An arginine in a surface loop marks this site on 5-formyltetrahydrofolate cyclo-ligase from Alphaproteobacteria, offering both a positive charge and a flat face for packing. The binder is a nanobody, numbered sequentially along its chain. All structures and binding outcomes here come from computed models of the interface, not from measurements.

Target sequence: MSDHDIDTEKAAARKAAHARRAEAHARSEPDASRLLASTLAEYRGLPLSGYLAIRSEIDPLPAMSEAAAYGPVGVPVIPGPAQPLKFARWTPETELVKGTFGAMVPADPEYFEPEVVIVPLVAFDARGGRLGYGGGFYDRTLELLRSRRRTIAIGFAYDEQQAGSIPLEPTDQPLDLLVTQSRILRF

Starting nanobody: QVQLVESGGGLVQTGDSLRLSCAASGRTASLYVMGWFRQAPGKERELVAAIDLYEDLTYYADFAKGRFTISRDNAKNMLYLRMSSLKPEDTAVYYCAAAEYPAVMFTVAAVEYWGQGTQVTVSS

Modelled complex:
């Protein structure tokens, strides 16, 4: 399959999955991250990154808040186009500033490297394939982190974001686990 | 790759209205955010307005609120900026901008694709 065909296929899958995610988000229950919190208990004390949910992303905040009692937690910061993410220290008390579309980011970032990374995504498949946003930030970031030390990637998404098959590229970094509001998938 | 081409700039008088257009081509299906920046002589490039392409959230800088409207036509891959009640301080080069990810902060640093810019000059 050519690079052009893969890009077209990914764009179509991304659009369809965004629609399913938005519907799931509208119905989301406050305990949607309960399984994520249970999963993270296995990694207590290790440096962890989550994310401050934007748009219709499934919200890991309750699980991140619990994890912060046991070790460092961070959230992604984009230092520029095509660069790996940096991760800013975060606690429930961290001062945040409002982003352009209302999502939040730490006001005074203090950076560290996580060993467990919660990965937001648009779609996933039964093989652990994932489709992120088009910028490739998590793939670049996981490649860098894994070049330095063992790094666990946990995808977090609604069940409804599952697709039949996701085209993969050689540069795609695999997930170790995928967690939804109802399931834990191990790869 | 995505290419962005602006049009619609020109010389107008204080109080006039003007509509800027941005034609997007290439891998446009991958875009998540588009917006307009401007750069006045001797000033830094600043965000004017932005739109999230998946959930239709909009942002306006304080100076643009109530005077400027960002909109899009997905069928034509067009982004628009309608500017009304123009003032001499709106004189700037206006740039179309885009990113393939849902940037939390849509700043100059987050932009992946820039247009060439279109000059808007507002005479007193």
């Amino acid at each position: 399959m050519s690079d052009h065909d893969i890009d077209t296929e990914k764009a179509a899958a991304r659009k369809a999955a965004h629609a399913r995610r938005a519907e799931a988000h509208a119905r989301s229950e406050p305990d949607a991250s309960r399984l994520l919190a249970s999963t993270l208990a296995e990694y207590r004390g290790l440096p962890l990154s989550g994310y401050l949910a934007i748009r219709s992303e499934i919200d890991p905040l309750p699980a991140m808040s619990e994890a912060a009692a046991y070790g460092p937690v961070g959230v992604p910061v984009i230092p520029g186009p095509a660069q790996p993410l940096k991760f800013a220290r975060w606690t429930p008390e961290t001062e945040l500033v409002k982003g352009t579309f209302g999502a939040m980011v730490p006001a005074d970032p203090e950076y560290f490297e996580p060993e467990v990374v919660i990965v937001p995504l648009v779609a996933f498949d039964a093989r652990g394939g994932r489709l992120g946003y088009g910028g490739g930030f998590y793939d670049r970031t996981l490649e860098l982190l894994r070049s330095r030390r063992r790094t666990i990637a946990i995808g977090f998404a609604y069940d409804e974001q599952q697709a039949g098959s996701i085209p993969l590229e050689p540069t795609d970094q695999p997930l170790d686990l995928l967690v939804t509001q109802s399931r834990i998938l191990r790869f | 790759q995505v290419q962005l081409v602006e049009s619609g700039g020109g010389l107008v008088q204080t109080g006039d209205s003007l509509r800027l257009s941005c034609a997007a081509s290439g891998r446009t299906a991958s875009l998540y955010v588009m917006g307009w920046f401007r750069q006045a002589p001797g000033k830094e490039r600043e965000l004017v307005a932005a739109i999230d392409l998946y959930e239709d959230l909009t942002y306006y800088a304080d100076f643009a609120k109530g005077r400027f409207t960002i909109s899009r036509d997905n069928a034509k891959n067009m982004l628009y900026l309608r500017m009304s009640s123009l003032k001499p301080e709106d004189t700037a080069v206006y740039y179309c901008a885009a990113a393939e990810y849902p940037a939390v902060m849509f700043t100059v640093a987050a932009v992946e694709y820039w247009g060439q810019g279109t000059q808007v000059t507002v005479s007193s």

In the starting model, that arginine, target R55, forms a salt bridge with binder D52. CDR1 meets target D7 and H18, while CDR2 and CDR3 flank the target loop carrying F101. Each trial alters the parent sequence, meaning the best design so far.

## Trial 1: L57H

Binder L57, in CDR2, rests against target F101. With histidine there, the predicted effect is neutral, and the parent sequence stays. H57 packs on target R55 instead, apparently trading one contact for another of similar worth.

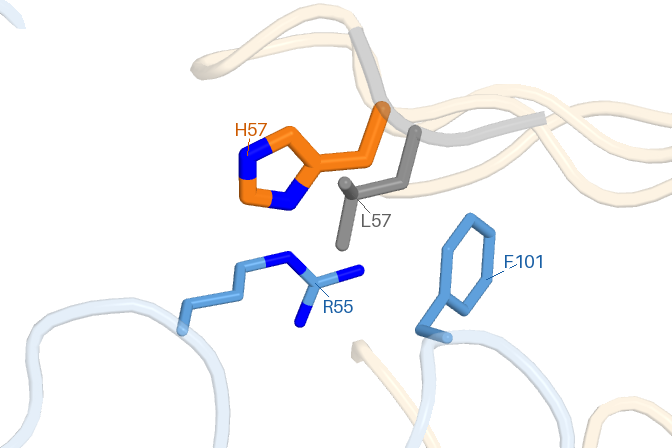
L57H near target R55 and F101, with the old side chain gray, the new one orange and target residues blue. These views use one predicted model apiece and draw its polar contacts as dashes; the discussion ignores those that don't recur across predictions.

## Trial 2: Y32Q, I51V, Y101F, M105R

In CDR1, Y32 packs on target R14, H18 and Y133 and hydrogen-bonds to H18. In CDR2, I51 grazes target F101. In CDR3, Y101 meets target I78 and F137, and M105 meets target G99 and V105.

Together the changes have a negligible predicted effect and are dropped. Q32 hydrogen-bonds to target R55, and the new phenylalanine adds target Y133 and Y138, but binder E55 loses its bonds to target S56. Gains and losses may cancel.

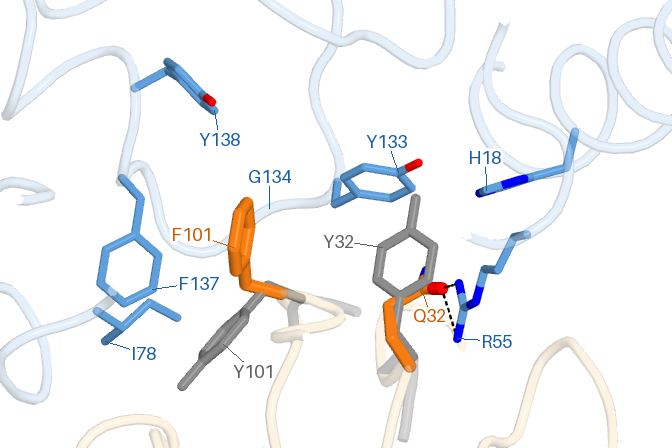
Y101F and Y32Q with target H18, R55, I78, Y133, F137 and Y138.

## Trial 3: A103V

Binder A103, in CDR3, only brushes target F101. The predicted effect of valine is positive, and it joins the parent sequence. V103 merely skims target R55 and F101, while binder Y54 gains target R14. These contacts explain little, though a branched side chain might steady the loop.

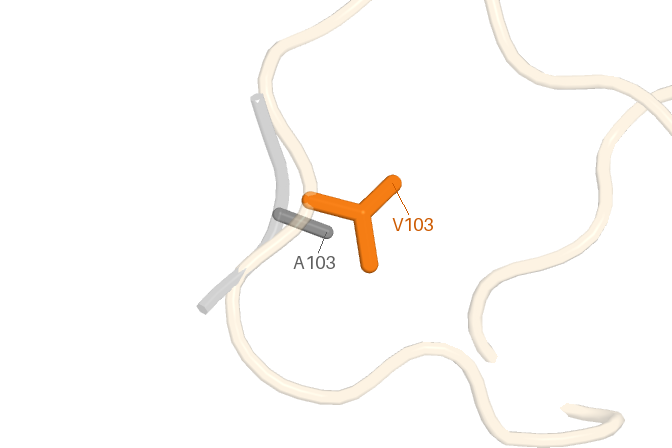
A103V, with no target residue near enough to be drawn.

## Trial 4: S30R, L57H, Y59I, T107P

Neither S30 in CDR1 nor T107 in CDR3 has a steady target contact. In CDR2, L57 packs on target R55 and F101, and Y59 on target T100.

The set has a positive predicted effect, and all four changes carry forward. The nanobody shifts: binder V33 and A50 leave target F101, while P107 settles against F101 and G102. R30 forms a salt bridge with target D7, H57 lies against target R55, and I59 has no lasting contact. Proline may supply a rigid, nonpolar surface for the target loop, but this trial cannot apportion credit.

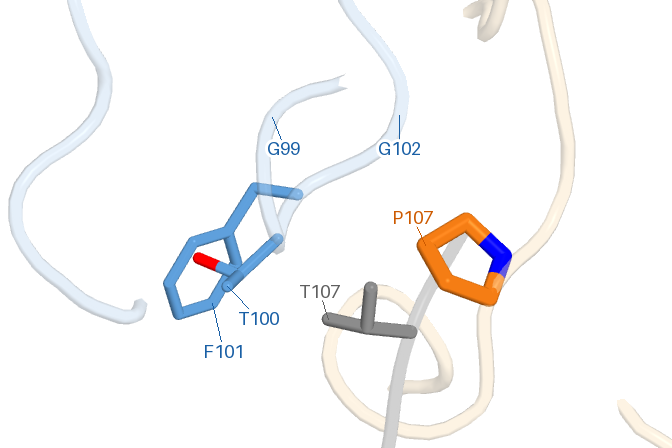
T107P beside target G99, T100, F101 and G102.

## Trial 5: E100T

Binder E100, in CDR3, lightly touches target Y133, G134 and G135. Threonine is neutral in its predicted effect and is not kept. T100 makes a backbone hydrogen bond with target G135, and binder Y101 gains target I78, yet these additions seem to count for little.

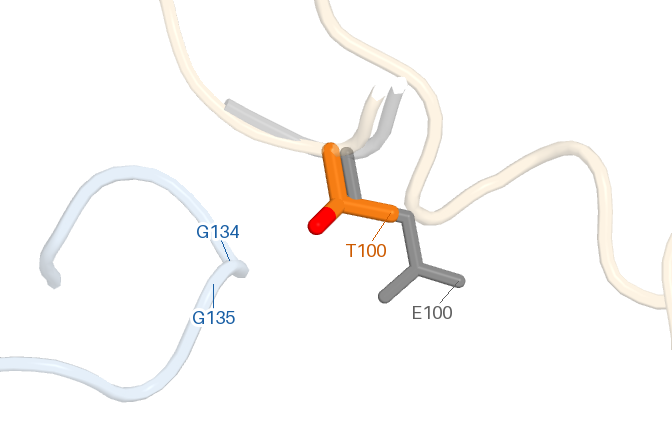
E100T next to target G134 and G135.

## Trial 6: H57M

Binder H57 packs against target R55. For methionine the predicted effect is negative, so histidine remains. M57 still touches R55, but binder V104 loses target I54, and binder M105 loses its backbone bond to target G102. A flexible chain may support this pose less well than a flat, polar ring.

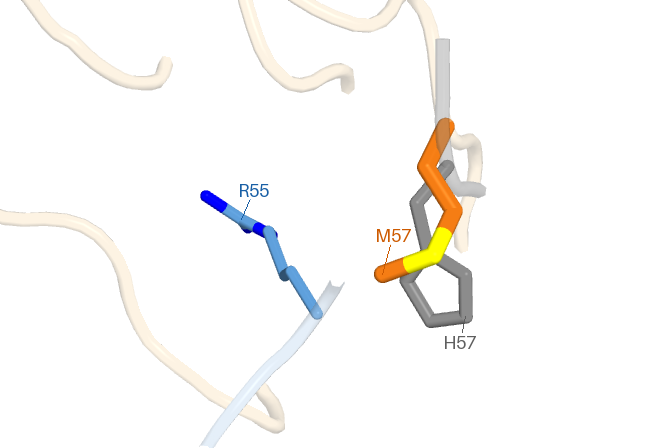
H57M alongside target R55.

## Trial 7: R27M, A29N, D52H, M105F

In CDR1, R27 forms a salt bridge with target D7, which A29 also touches. D52 pairs with target R55. M105 packs on target K98 and G102 and shares a backbone bond with G102.

The predicted effect is neutral, leaving the parent sequence unchanged. M27 and H52 reduce their salt bridges to packing, N29 hydrogen-bonds to target T8, and F105 spreads over target K98, G99, G102 and A103. Binder E55 picks up a salt bridge with target R55, perhaps compensating for D52.

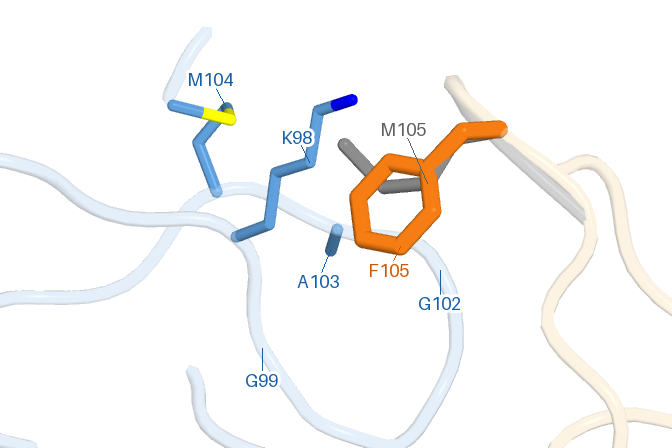
M105F with target K98, G99, G102, A103 and M104.

## Trial 8: P107F

Binder P107 sits against target F101 and G102. Phenylalanine has a negative predicted effect and is discarded. F107 contacts target G99 and T100 instead, and binder V103 loses G102. The larger ring probably cannot occupy proline's place.

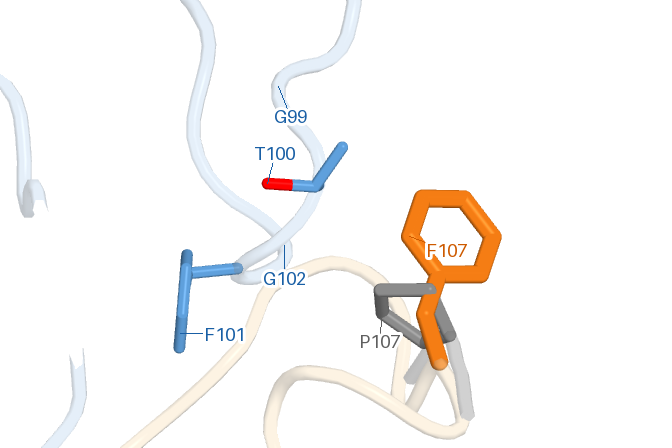
P107F against target G99, T100, F101 and G102.

## Trial 9: P107S

Serine now replaces the same proline, which packs on target F101 and G102. The predicted effect is negative, and P107 stays. S107 hydrogen-bonds to the backbone of target T100 but gives up both packing contacts. Small size alone seems insufficient without proline's nonpolar ring.

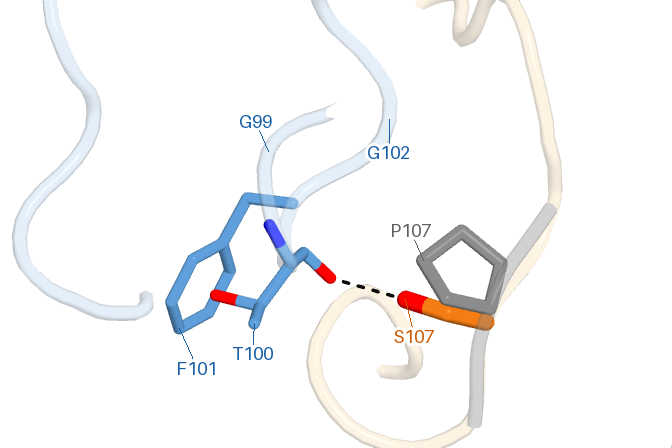
P107S near target G99, T100, F101 and G102.

## Trial 10: A99I, E100R

In CDR3, A99 has no steady target contact, and E100 grazes target Y133, G134 and G135. The pair's predicted effect is positive, and both enter the parent sequence.

R100 packs on target G134 and makes backbone bonds with G134 and G135, while I99 remains off the interface. Closer pairing with these glycines may help. However, threonine also gained a backbone bond here without benefit, and I99 could be shaping the loop, so neither change earns sole credit.

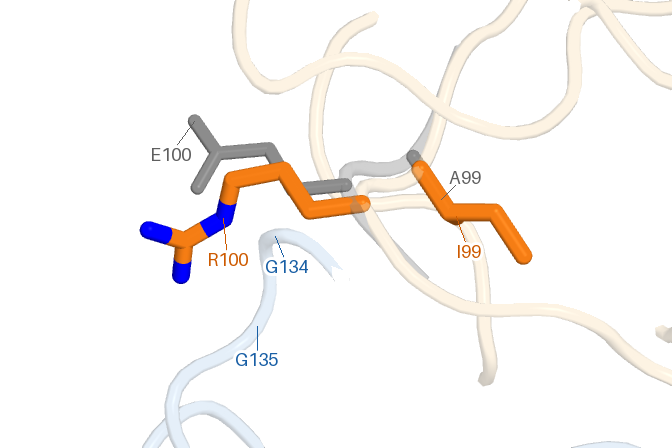
E100R and A99I with target G134 and G135.

## Trial 11: H57D

Binder H57 now both packs on target R55 and hydrogen-bonds to it. Aspartate gives a negative predicted effect and is set aside. D57 does form a salt bridge with R55, but the packing is gone. With binder D52 and E55 already nearby, another acid may be worth less than a ring.

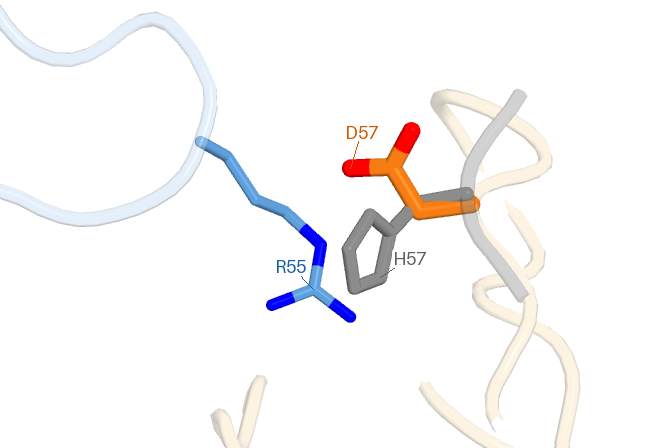
H57D facing target R55.

## Trial 12: R30S, H57L, V103A, P107T

Four positions return to their starting residues. R30 touches target D7, H57 and V103 hydrogen-bond to target R55, and V103 and P107 pack on target G102, with P107 also meeting F101.

The predicted effect is strongly negative, so the parent sequence stands. The pose shifts, S30 and T107 have no steady contacts, and L57 and A103 lean on target F101. Binder V104 loses its backbone bond to target G102, and binder M105 leaves target K98. The replaced residues probably help, as a group, to seat CDR3 along that loop.

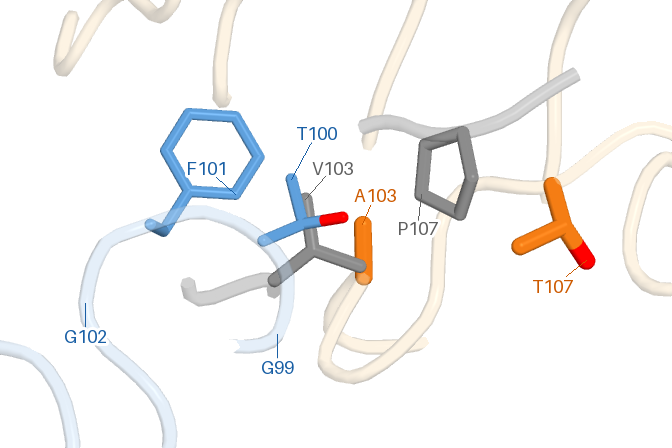
V103A and P107T with target G99, T100, F101 and G102.

## Trial 13: P107I

Isoleucine takes the place of P107, the CDR3 residue lying on target F101 and G102. A large negative effect is predicted, and the change is rejected. I107 touches target T100 and G102 but misses F101, and binder H57 loses its hydrogen bond to target R55. Nonpolar character evidently cannot substitute for proline's shape or backbone constraint.

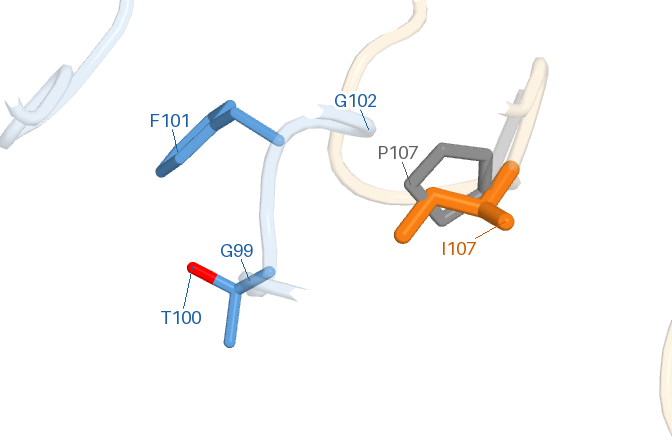
P107I beside target G99, T100, F101 and G102.

## Trial 14: H57S, R100K, P102F, M105E

H57 engages target R55, and R100 pairs with the backbone of target G134 and G135. In CDR3, P102 packs on target I54 and Y133, and M105 on target K98 and G102.

Their combined predicted effect is negative, and none is kept. E105 gains a salt bridge with target K98, and F102 a backbone bond with target Y133. However, S57 and K100 retain only glancing contacts, and binder V103 loses its bond to target R55. The losses plausibly outweigh the gains, though no single change can be blamed.

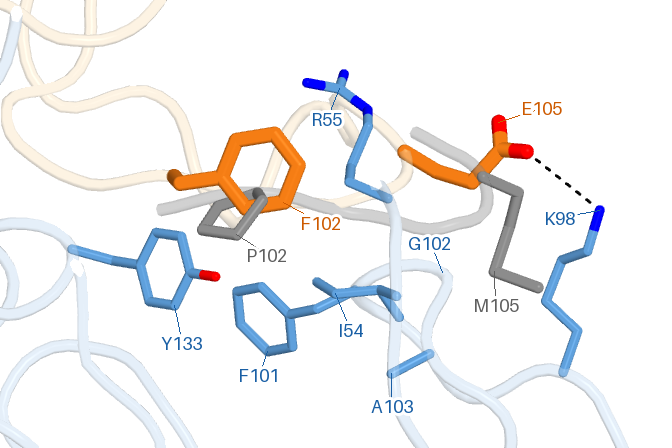
M105E and P102F with target I54, R55, K98, F101, G102 and Y133.

## Trial 15: R30E

Binder R30, in CDR1, packs against target D7. Reversing its charge has a neutral predicted effect, and arginine stays. E30 only brushes target G134, while binder A29 gains target A11. The R30 contact with D7 therefore appears dispensable.

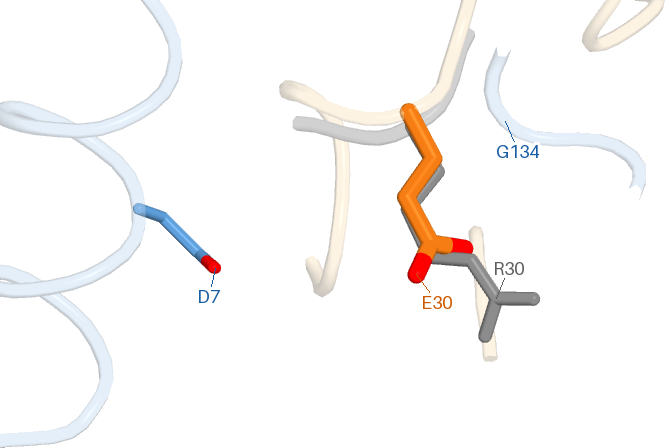
R30E with target D7 and G134.

## Trial 16: M105R

Binder M105 packs on target K98 and G102, with a backbone bond to G102. Here the predicted effect of arginine is negative, so methionine is retained. R105 keeps that bond but brings a positive charge close to K98, making repulsion a likely cause. The same change was part of a neutral set in trial 2, in an earlier pose where it did not contact K98.

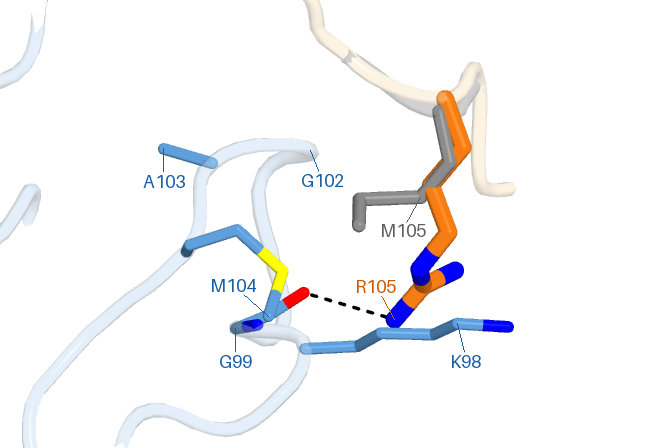
M105R near target K98, G99, G102, A103 and M104.

## What the target wants

The best design comes from trial 10 and carries S30R, L57H, Y59I, A99I, E100R, A103V and T107P. Its modelled interface is confident, and the predicted effect relative to the start is strongly positive.

Final nanobody: QVQLVESGGGLVQTGDSLRLSCAASGRTARLYVMGWFRQAPGKERELVAAIDLYEDHTIYADFAKGRFTISRDNAKNMLYLRMSSLKPEDTAVYYCAAIRYPVVMFPVAAVEYWGQGTQVTVSS

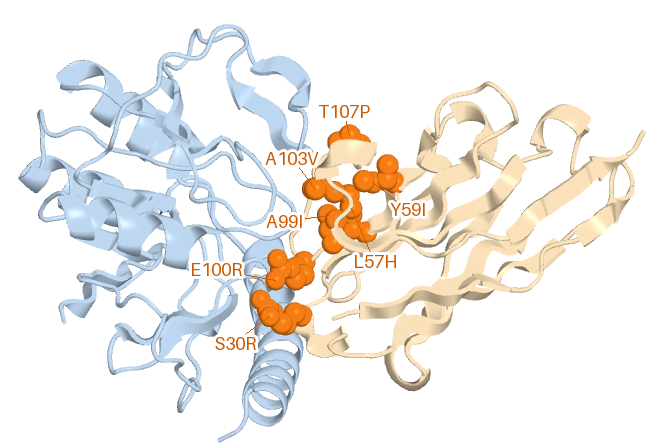
The final complex, with the target pale blue, the binder pale orange and side chains that differ from the start as orange spheres.

The predictions favor a CDR3 that follows the target's K98 to G102 stretch. Proline at binder position 107 packs on target F101 and G102, valine is preferred to alanine at 103, and binder V104 and M105 make backbone bonds with G102. Binder I99 and R100 are favored as a pair, with R100 against target G134 and G135.

Around target R55, the models favor histidine at binder position 57 in the final pose, alongside the acidic D52 and E55. Binder Y32, Y54, Y101 and P102 provide ring packing on target H18, I54, I78, Y133 and F137, although none was tested alone. Binder R27 pairs with target D7, while position 30 tolerates either charge.

The predictions argue against phenylalanine, serine or isoleucine at binder position 107, methionine or aspartate at 57, and a positive charge at 105 beside target K98. They also discourage giving up close packing merely to gain a hydrogen bond or salt bridge.